The target is a SpoVG family septation protein from Candidatus Pseudoruminococcus, or possibly one domain of it. The site lies mainly along its C-terminal helical stretch, with neighboring strands and loops contributing. The binder is a 70-residue minibinder.

Target sequence: MTITDIVIETEEVQNAKPQRRLAKARIVIDGSLKINDIQILKNNKRMFVEFPCPQGNSSNPYIIPLNRNIRAYIEREIIGKYLSERKWHNDMS

Starting binder: NGYDYSNLSKAEMRRLKEQARPIVDYAARKSPEGRRLKREVERMIRNPKVTGGMIFEKMMEADEILDELQ

Predicted complex (target, then binder):
């Protein structure tokens, strides 16, 4: 399984949760499956992703990676791209 | 083992290093803490035993440094 495209939609939105949403991502897997609305989040200790879920119910996402290695791969690729693009934008100042 | 960032291919490792370098370099330009992190990363990348998890952890540290400045 290979992620063939990643698009980061950088946006900061305040919310009432203890975690902060940094951006959204959409990815294409094997040129064949597109997943929208993956959230990039940060709490005080870690940055992580949440797959698309009903509002207020992240325990039951619409799409769930069933393999821990696949989840880690997707998370690494998304967060890595987010961090690489964020610094390009910050360097303009 | 290898279920996070530990068992990357050569291409995946190279891509991760390429992704890490801009944010680490930027943090180093902005603070003494970032300069210390960059020196650590430069030593770590030359180590043949480096893992993707180690690199990713340093990317997260760089991001945290920059977040505290903004």
């Amino acid at each position: 399984m290979t992620i063939t495209d990643i698009v980061i939609e950088t946006e900061e939105v305040q919310n009432a949760k203890p975690q902060r949403r940094l951006a959204k991502a959409r990815i294409v897997i094997d040129g064949s499956l597109k997943i929208n609305d993956i959230q990039i989040l940060k709490n005080n200790k870690r940055m992580f992703v949440e797959f698309p879920c009903p509002q207020g119910n992240s325990s039951n996402p619409y799409i769930i990676p069933l393999n821990r290695n696949i989840r880690a791969y997707i998370e690494r690729e998304i967060i890595g791209k987010y961090l690489s693009e964020r610094k390009w934008h910050n360097d303009m100042s | 083992n290898g279920y996070d960032y530990s068992n990357l291919s050569k291409a995946e490792m190279r891509r991760l290093k390429e992704q890490a370098r801009p944010i680490v370099d930027y943090a180093a330009r902005k603070s003494p803490e970032g300069r210390r992190l960059k020196r650590e990363v430069e030593r770590m990348i030359r180590n043949p035993k480096v893992t993707g998890g180690m690199i990713f952890e340093k990317m997260m540290e760089a991001d945290e440094i920059l977040d505290e400045l903004q």

All structures and binding outcomes here are computational predictions, not measurements. Each variant is built on the incumbent, the best design so far, and compared with it. Substitutions are always in the binder.

## Variant 1: I23D

I23, in the binder's first helix, packs against target L83. In simulations of the complex, I23D is predicted to bind less favorably than the incumbent. No reliable pose emerges, probably because a carboxylate is costly to bury against leucine.

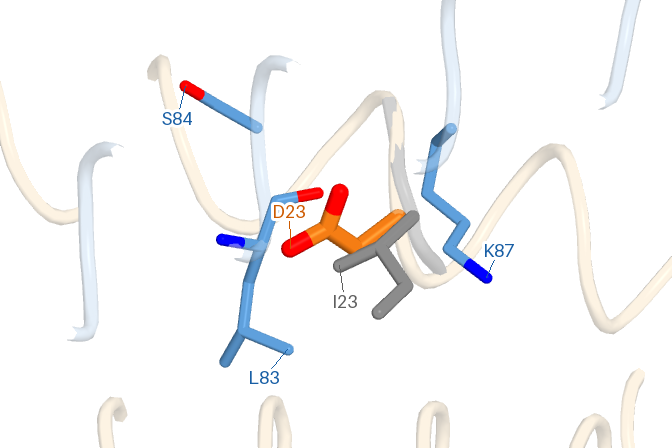
I23D laid onto the earlier pose near target L83, S84 and K87, with the old side chain gray, the new one orange and target residues blue. Throughout, dashed lines are the polar contacts of just the one model drawn; the text counts only contacts that most of the models share.

## Variant 2: L66Q

L66, in the third helix, has no consistent target contact. According to the prediction, L66Q binds about as well as the incumbent, so it is not kept. The glutamine rests against target K87. Elsewhere, binder Y5 gains a hydrogen bond to target E75, while binder D67 loses its salt bridge to target R20, changes that may offset each other.

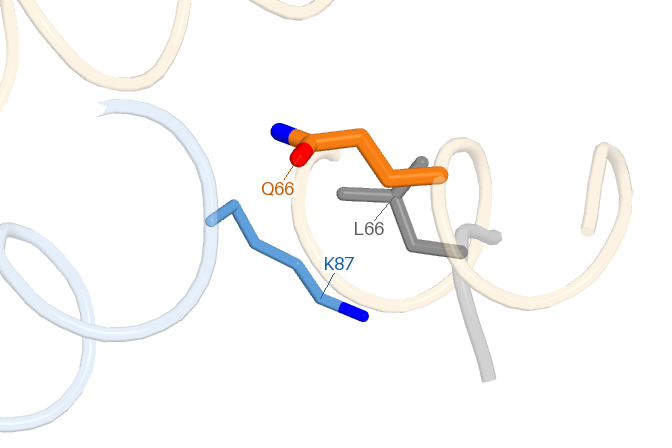
L66Q beside target K87.

## Variant 3: R15E and L66Q

R15, in the first helix, forms a salt bridge with target E77, while L66 has no steady partner. I'd call this pair a predicted loser for binding, and the model cannot place it confidently. Since L66Q alone is neutral, suspicion falls on R15E, which would turn attraction to target E77 into repulsion.

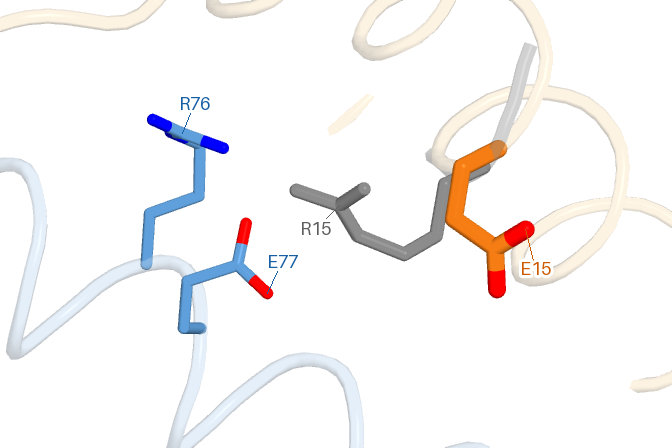
R15E laid onto the earlier pose near target R76 and E77.

## Variant 4: M59Y

M59, in the third helix, also packs against target L83. The modelled M59Y complex is less favorable than the incumbent's, with no dependable pose. A rigid ring with a polar tip may fit poorly where flexible methionine can mold itself around the leucine.

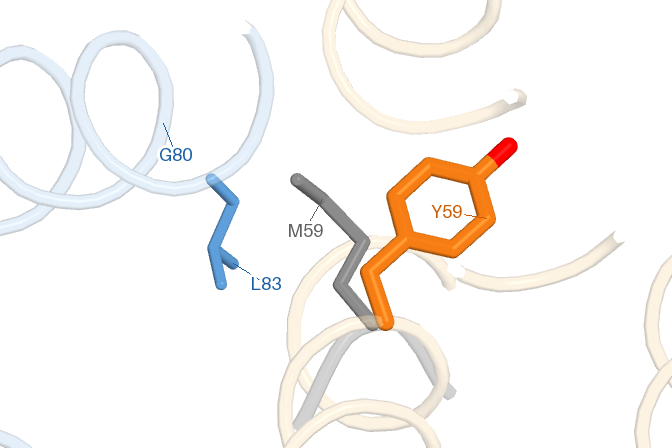
M59Y near target G80 and L83.

## Variant 5: Q19M and P22D

In the first helix, Q19 lies against target G80, and P22 only grazes target K87. The prediction has this variant binding better, and it becomes the incumbent. M19 covers target G80 and S84, D22 also meets S84, and binder Y26 picks up packing on target R86. Broader coverage or the removal of a helical proline could be responsible, but this variant cannot separate the substitutions.

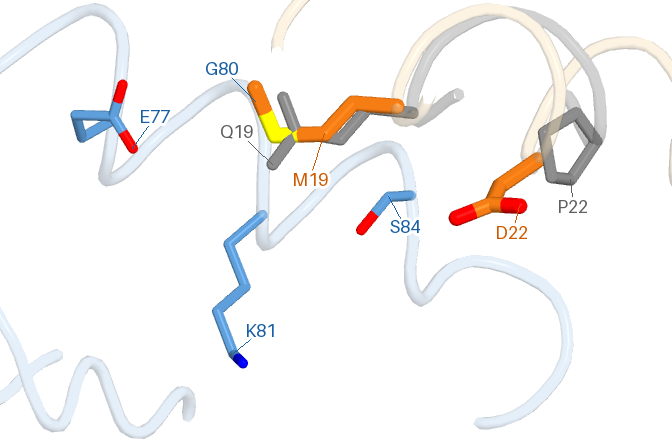
Q19M and P22D with target E77, G80, K81 and S84.

## Variant 6: D63L

D63, in the third helix, forms salt bridges with target K42 and R86, has a backbone hydrogen bond with R86 and packs on target L83. I'd call D63L a heavy loser for predicted binding. No convincing pose remains. Leucine is similar in size but cannot pair with those positive charges, which likely explains the drop.

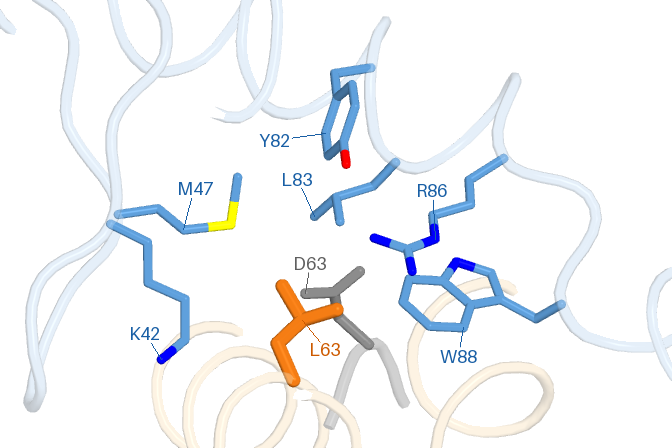
D63L among target K42, M47, Y82, L83, R86 and W88.

## Variant 7: M19Q

This substitution restores the original glutamine where M19 packs on target G80 and S84. In simulations, M19Q is predicted to bind more favorably, and it takes over as incumbent.

Q19 keeps the same partners, so local contacts don't explain the gain, though an amide may suit this partly polar surface. Elsewhere, binder Y3 settles on target M47, binder D4 makes a backbone hydrogen bond with target R76, and binder E12 approaches the like-charged target E77. P22D is now the only difference from the start, so it earns credit for the improvement so far.

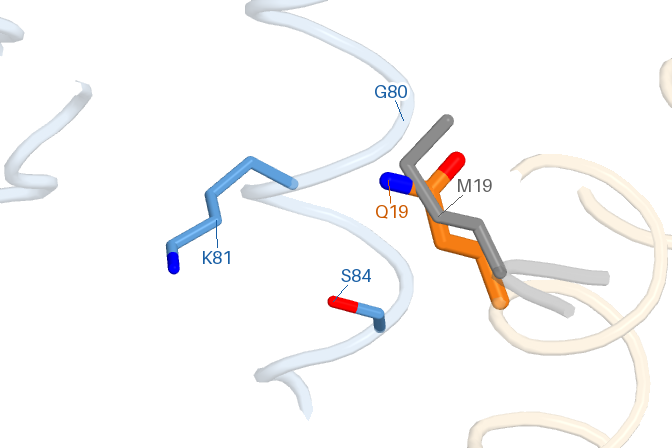
M19Q near target G80, K81 and S84.

## Variant 8: Y26E and L66S

Y26, in the first helix, packs against target R86, K87 and D91 and hydrogen-bonds to D91. In this incumbent, L66 also leans on target R86. According to the prediction, the pair binds far worse, and its pose is uncertain. Glutamate would put negative charge near target D91, and serine offers R86 little surface, so either could contribute.

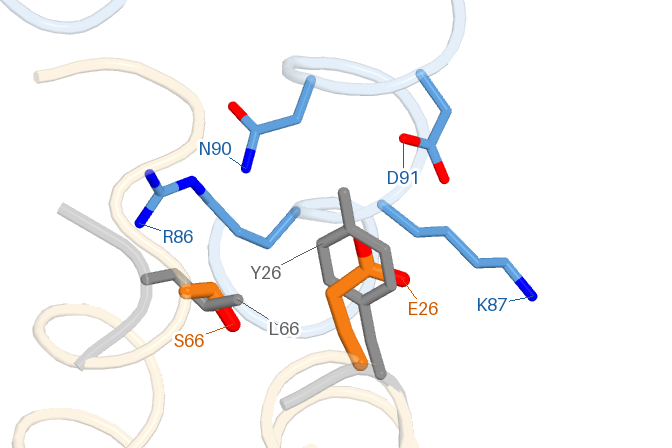
Y26E and L66S laid onto the earlier pose near target R86, K87, N90 and D91.

## Variant 9: Q19S and D63W

Q19 covers target G80 and S84, while D63 bridges target K42 and R86. I'd call this combination a big predicted loser, with no trustworthy pose. Removing the aspartate's charge could be enough, given D63L, but tryptophan's bulk and serine's shorter reach may add to the damage.

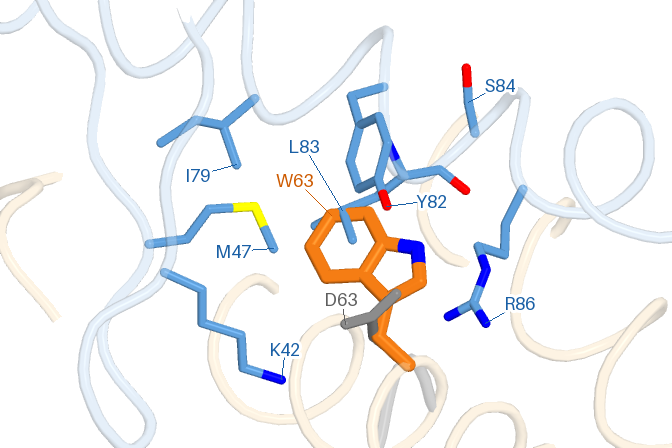
D63W laid onto the earlier pose among target K42, Y82, L83 and R86.

## Variant 10: Y26D

Here Y26, with its packing on target R86, K87 and D91, is replaced on its own. In simulations, Y26D is expected to bind far less favorably than the incumbent and finds no settled pose. Aspartate probably costs the ring's broad contact while bringing a like charge toward target D91.

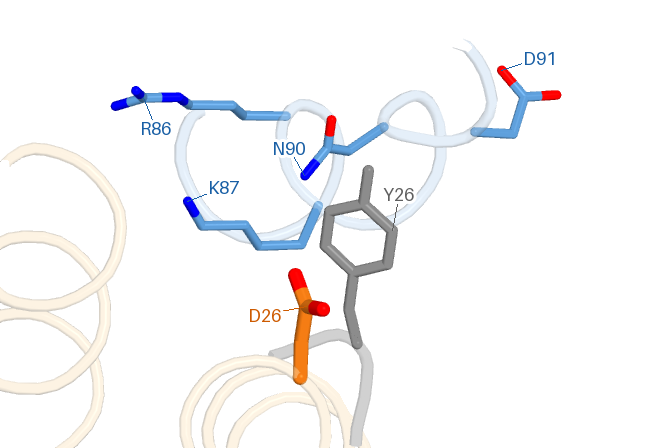
Y26D near target R86, K87, N90 and D91.

## Variant 11: Y26H and M59W

Y26 lies across target R86, K87 and D91, and M59 rests on target L83. The prediction puts this variant far below the incumbent.

In a shifted pose, H26 hydrogen-bonds to target D91 and the R86 backbone, while W59 packs on target R76, I79, G80 and L83. Binder Y3 and M60 find new contacts, but binder D4 and L8 lose theirs with target R76. The smaller ring at 26 may pack less well, or the larger one at 59 may displace the binder. Neither substitution is tested alone.

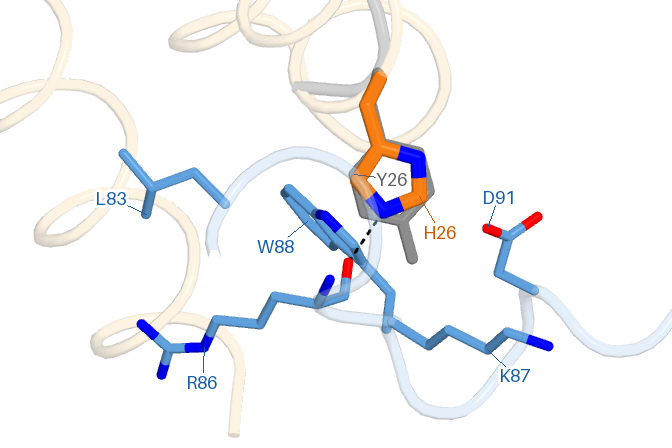
Y26H near target L83, R86, K87, W88 and D91, with the old binder laid onto the new pose.

## Variant 12: N1Y

N1, at the tip of the binder's opening loop, only brushes target R46. I'd call N1Y a loser for modelled binding. The tyrosine makes equally little contact, while binder Y3 gains packing on target E75 and binder F56 loses it on target L83. That lost nonpolar contact might matter, but nothing at position 1 explains the result.

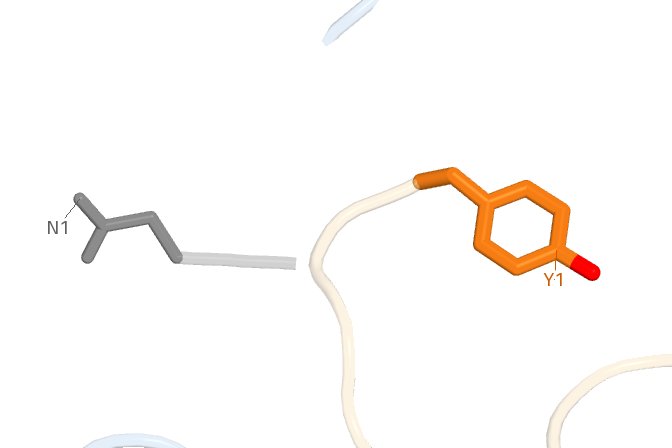
N1Y with the old binder laid onto the new pose, and no target residue near enough to draw.

## Variant 13: Q19I

Q19 sits over target G80 and S84. Computed binding is far less favorable for Q19I than for the incumbent, and the model cannot settle on a pose. Glutamine and methionine both fit here and are unbranched near the backbone, so isoleucine's branch may crowd the close approach to target G80.

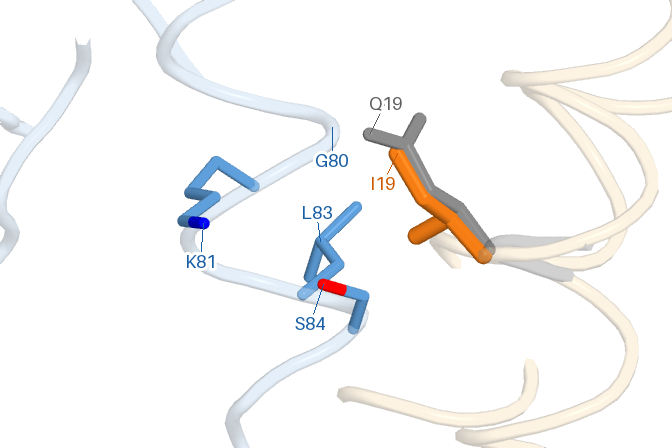
Q19I laid onto the earlier pose near target G80, K81, L83 and S84.

## Variant 14: Y26R

The residue replaced is again the tyrosine that spans target R86 and K87 and hydrogen-bonds to target D91. According to the prediction, Y26R binds far worse, with no credible pose. Arginine could pair with D91, but R86 and K87 would repel it. With both charges faring badly, the neutral aromatic ring looks like what this patch needs.

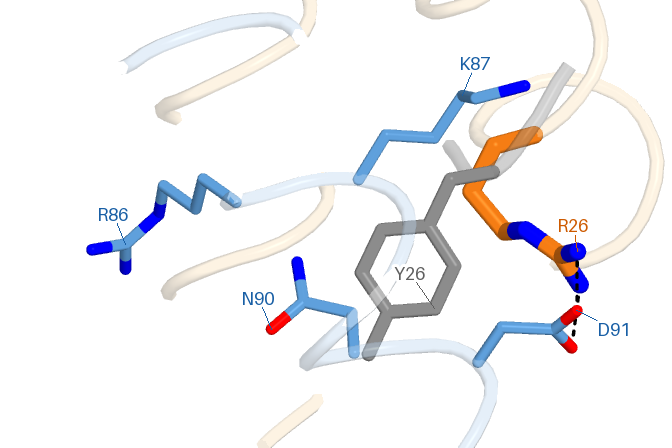
Y26R near target R86, K87, N90 and D91.

## Variant 15: M60G

M60, in the third helix, packs against target M47. I'd call M60G a predicted winner for binding, and it becomes the incumbent.

The glycine barely reaches target K42, K45 and M47, and the binder shifts. Binder G2 and Y3 make backbone hydrogen bonds with target R46, and Y3 trades its contacts with target M47 for packing on target R71. Binder D4 loses its hydrogen bond with target R76. Glycine usually destabilizes a helix, so the gain plausibly comes from clearing room for a better overall fit.

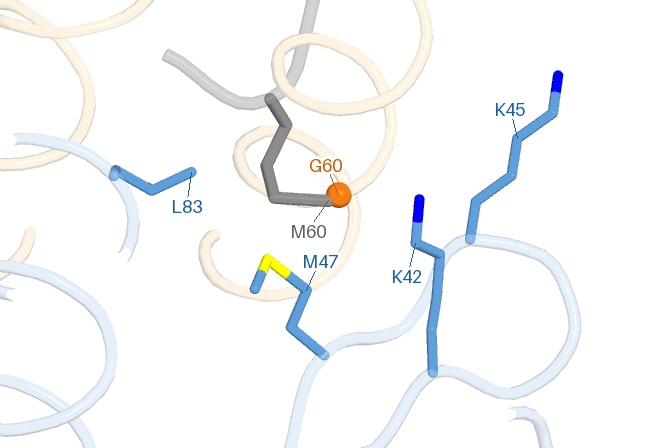
M60G near target K42, K45, M47 and L83.

## Variant 16: D63L and E64D

In the shifted pose, D63 still bridges target K42 and R86, hydrogen-bonds to target Y82 and packs on Y82 and L83. Its neighbor E64 forms a salt bridge with target K42 and packs on K42 and K45. In simulations, the pair is predicted to bind far less favorably than the incumbent and has no reliable pose. This echoes D63L alone, so the cost of shortening E64, if any, is unknown.

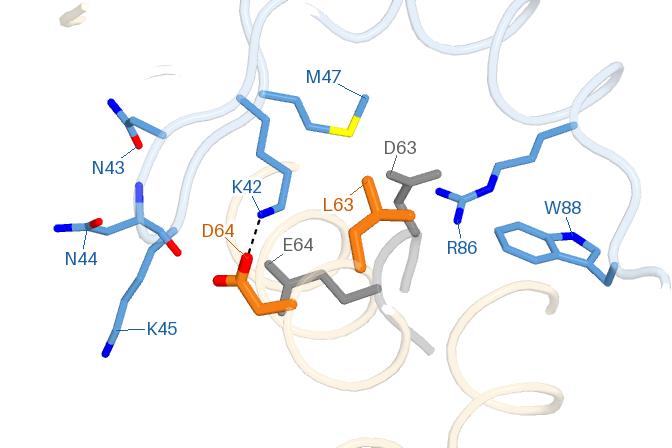
D63L and E64D among target K42, K45, M47 and R86.

## What the target wants

The best design carries P22D and M60G. It is predicted to bind far better than the start, with a confidently modelled interface.

Final binder: NGYDYSNLSKAEMRRLKEQARDIVDYAARKSPEGRRLKREVERMIRNPKVTGGMIFEKMGEADEILDELQ

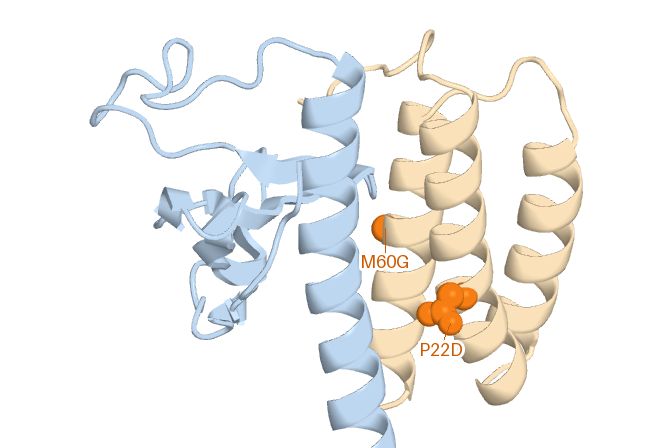
The whole final complex, with the target pale blue, the binder pale orange and side chains that differ from the start as orange spheres.

The predictions favor aspartate at binder position 63, facing target K42 and R86, and tyrosine at 26, lying along target K87 and hydrogen-bonding to N90 and D91. Around target L83 they favor the nonpolar I23 and M59. Position 19 does best with slender, polar glutamine over target G80. They also favor aspartate at 22, which ends up in a salt bridge with target K87, and glycine at 60, apparently for the room it leaves.

The modelled losses argue against removing the charge at 63, or introducing one at 23 or 26. They also discourage isoleucine at 19, a large ring at 59 and tyrosine at 1. Glutamate at 15 looks unfavorable too, though that comes from the starting pose, and binder R15 ends up beside target R76 instead of paired with E77.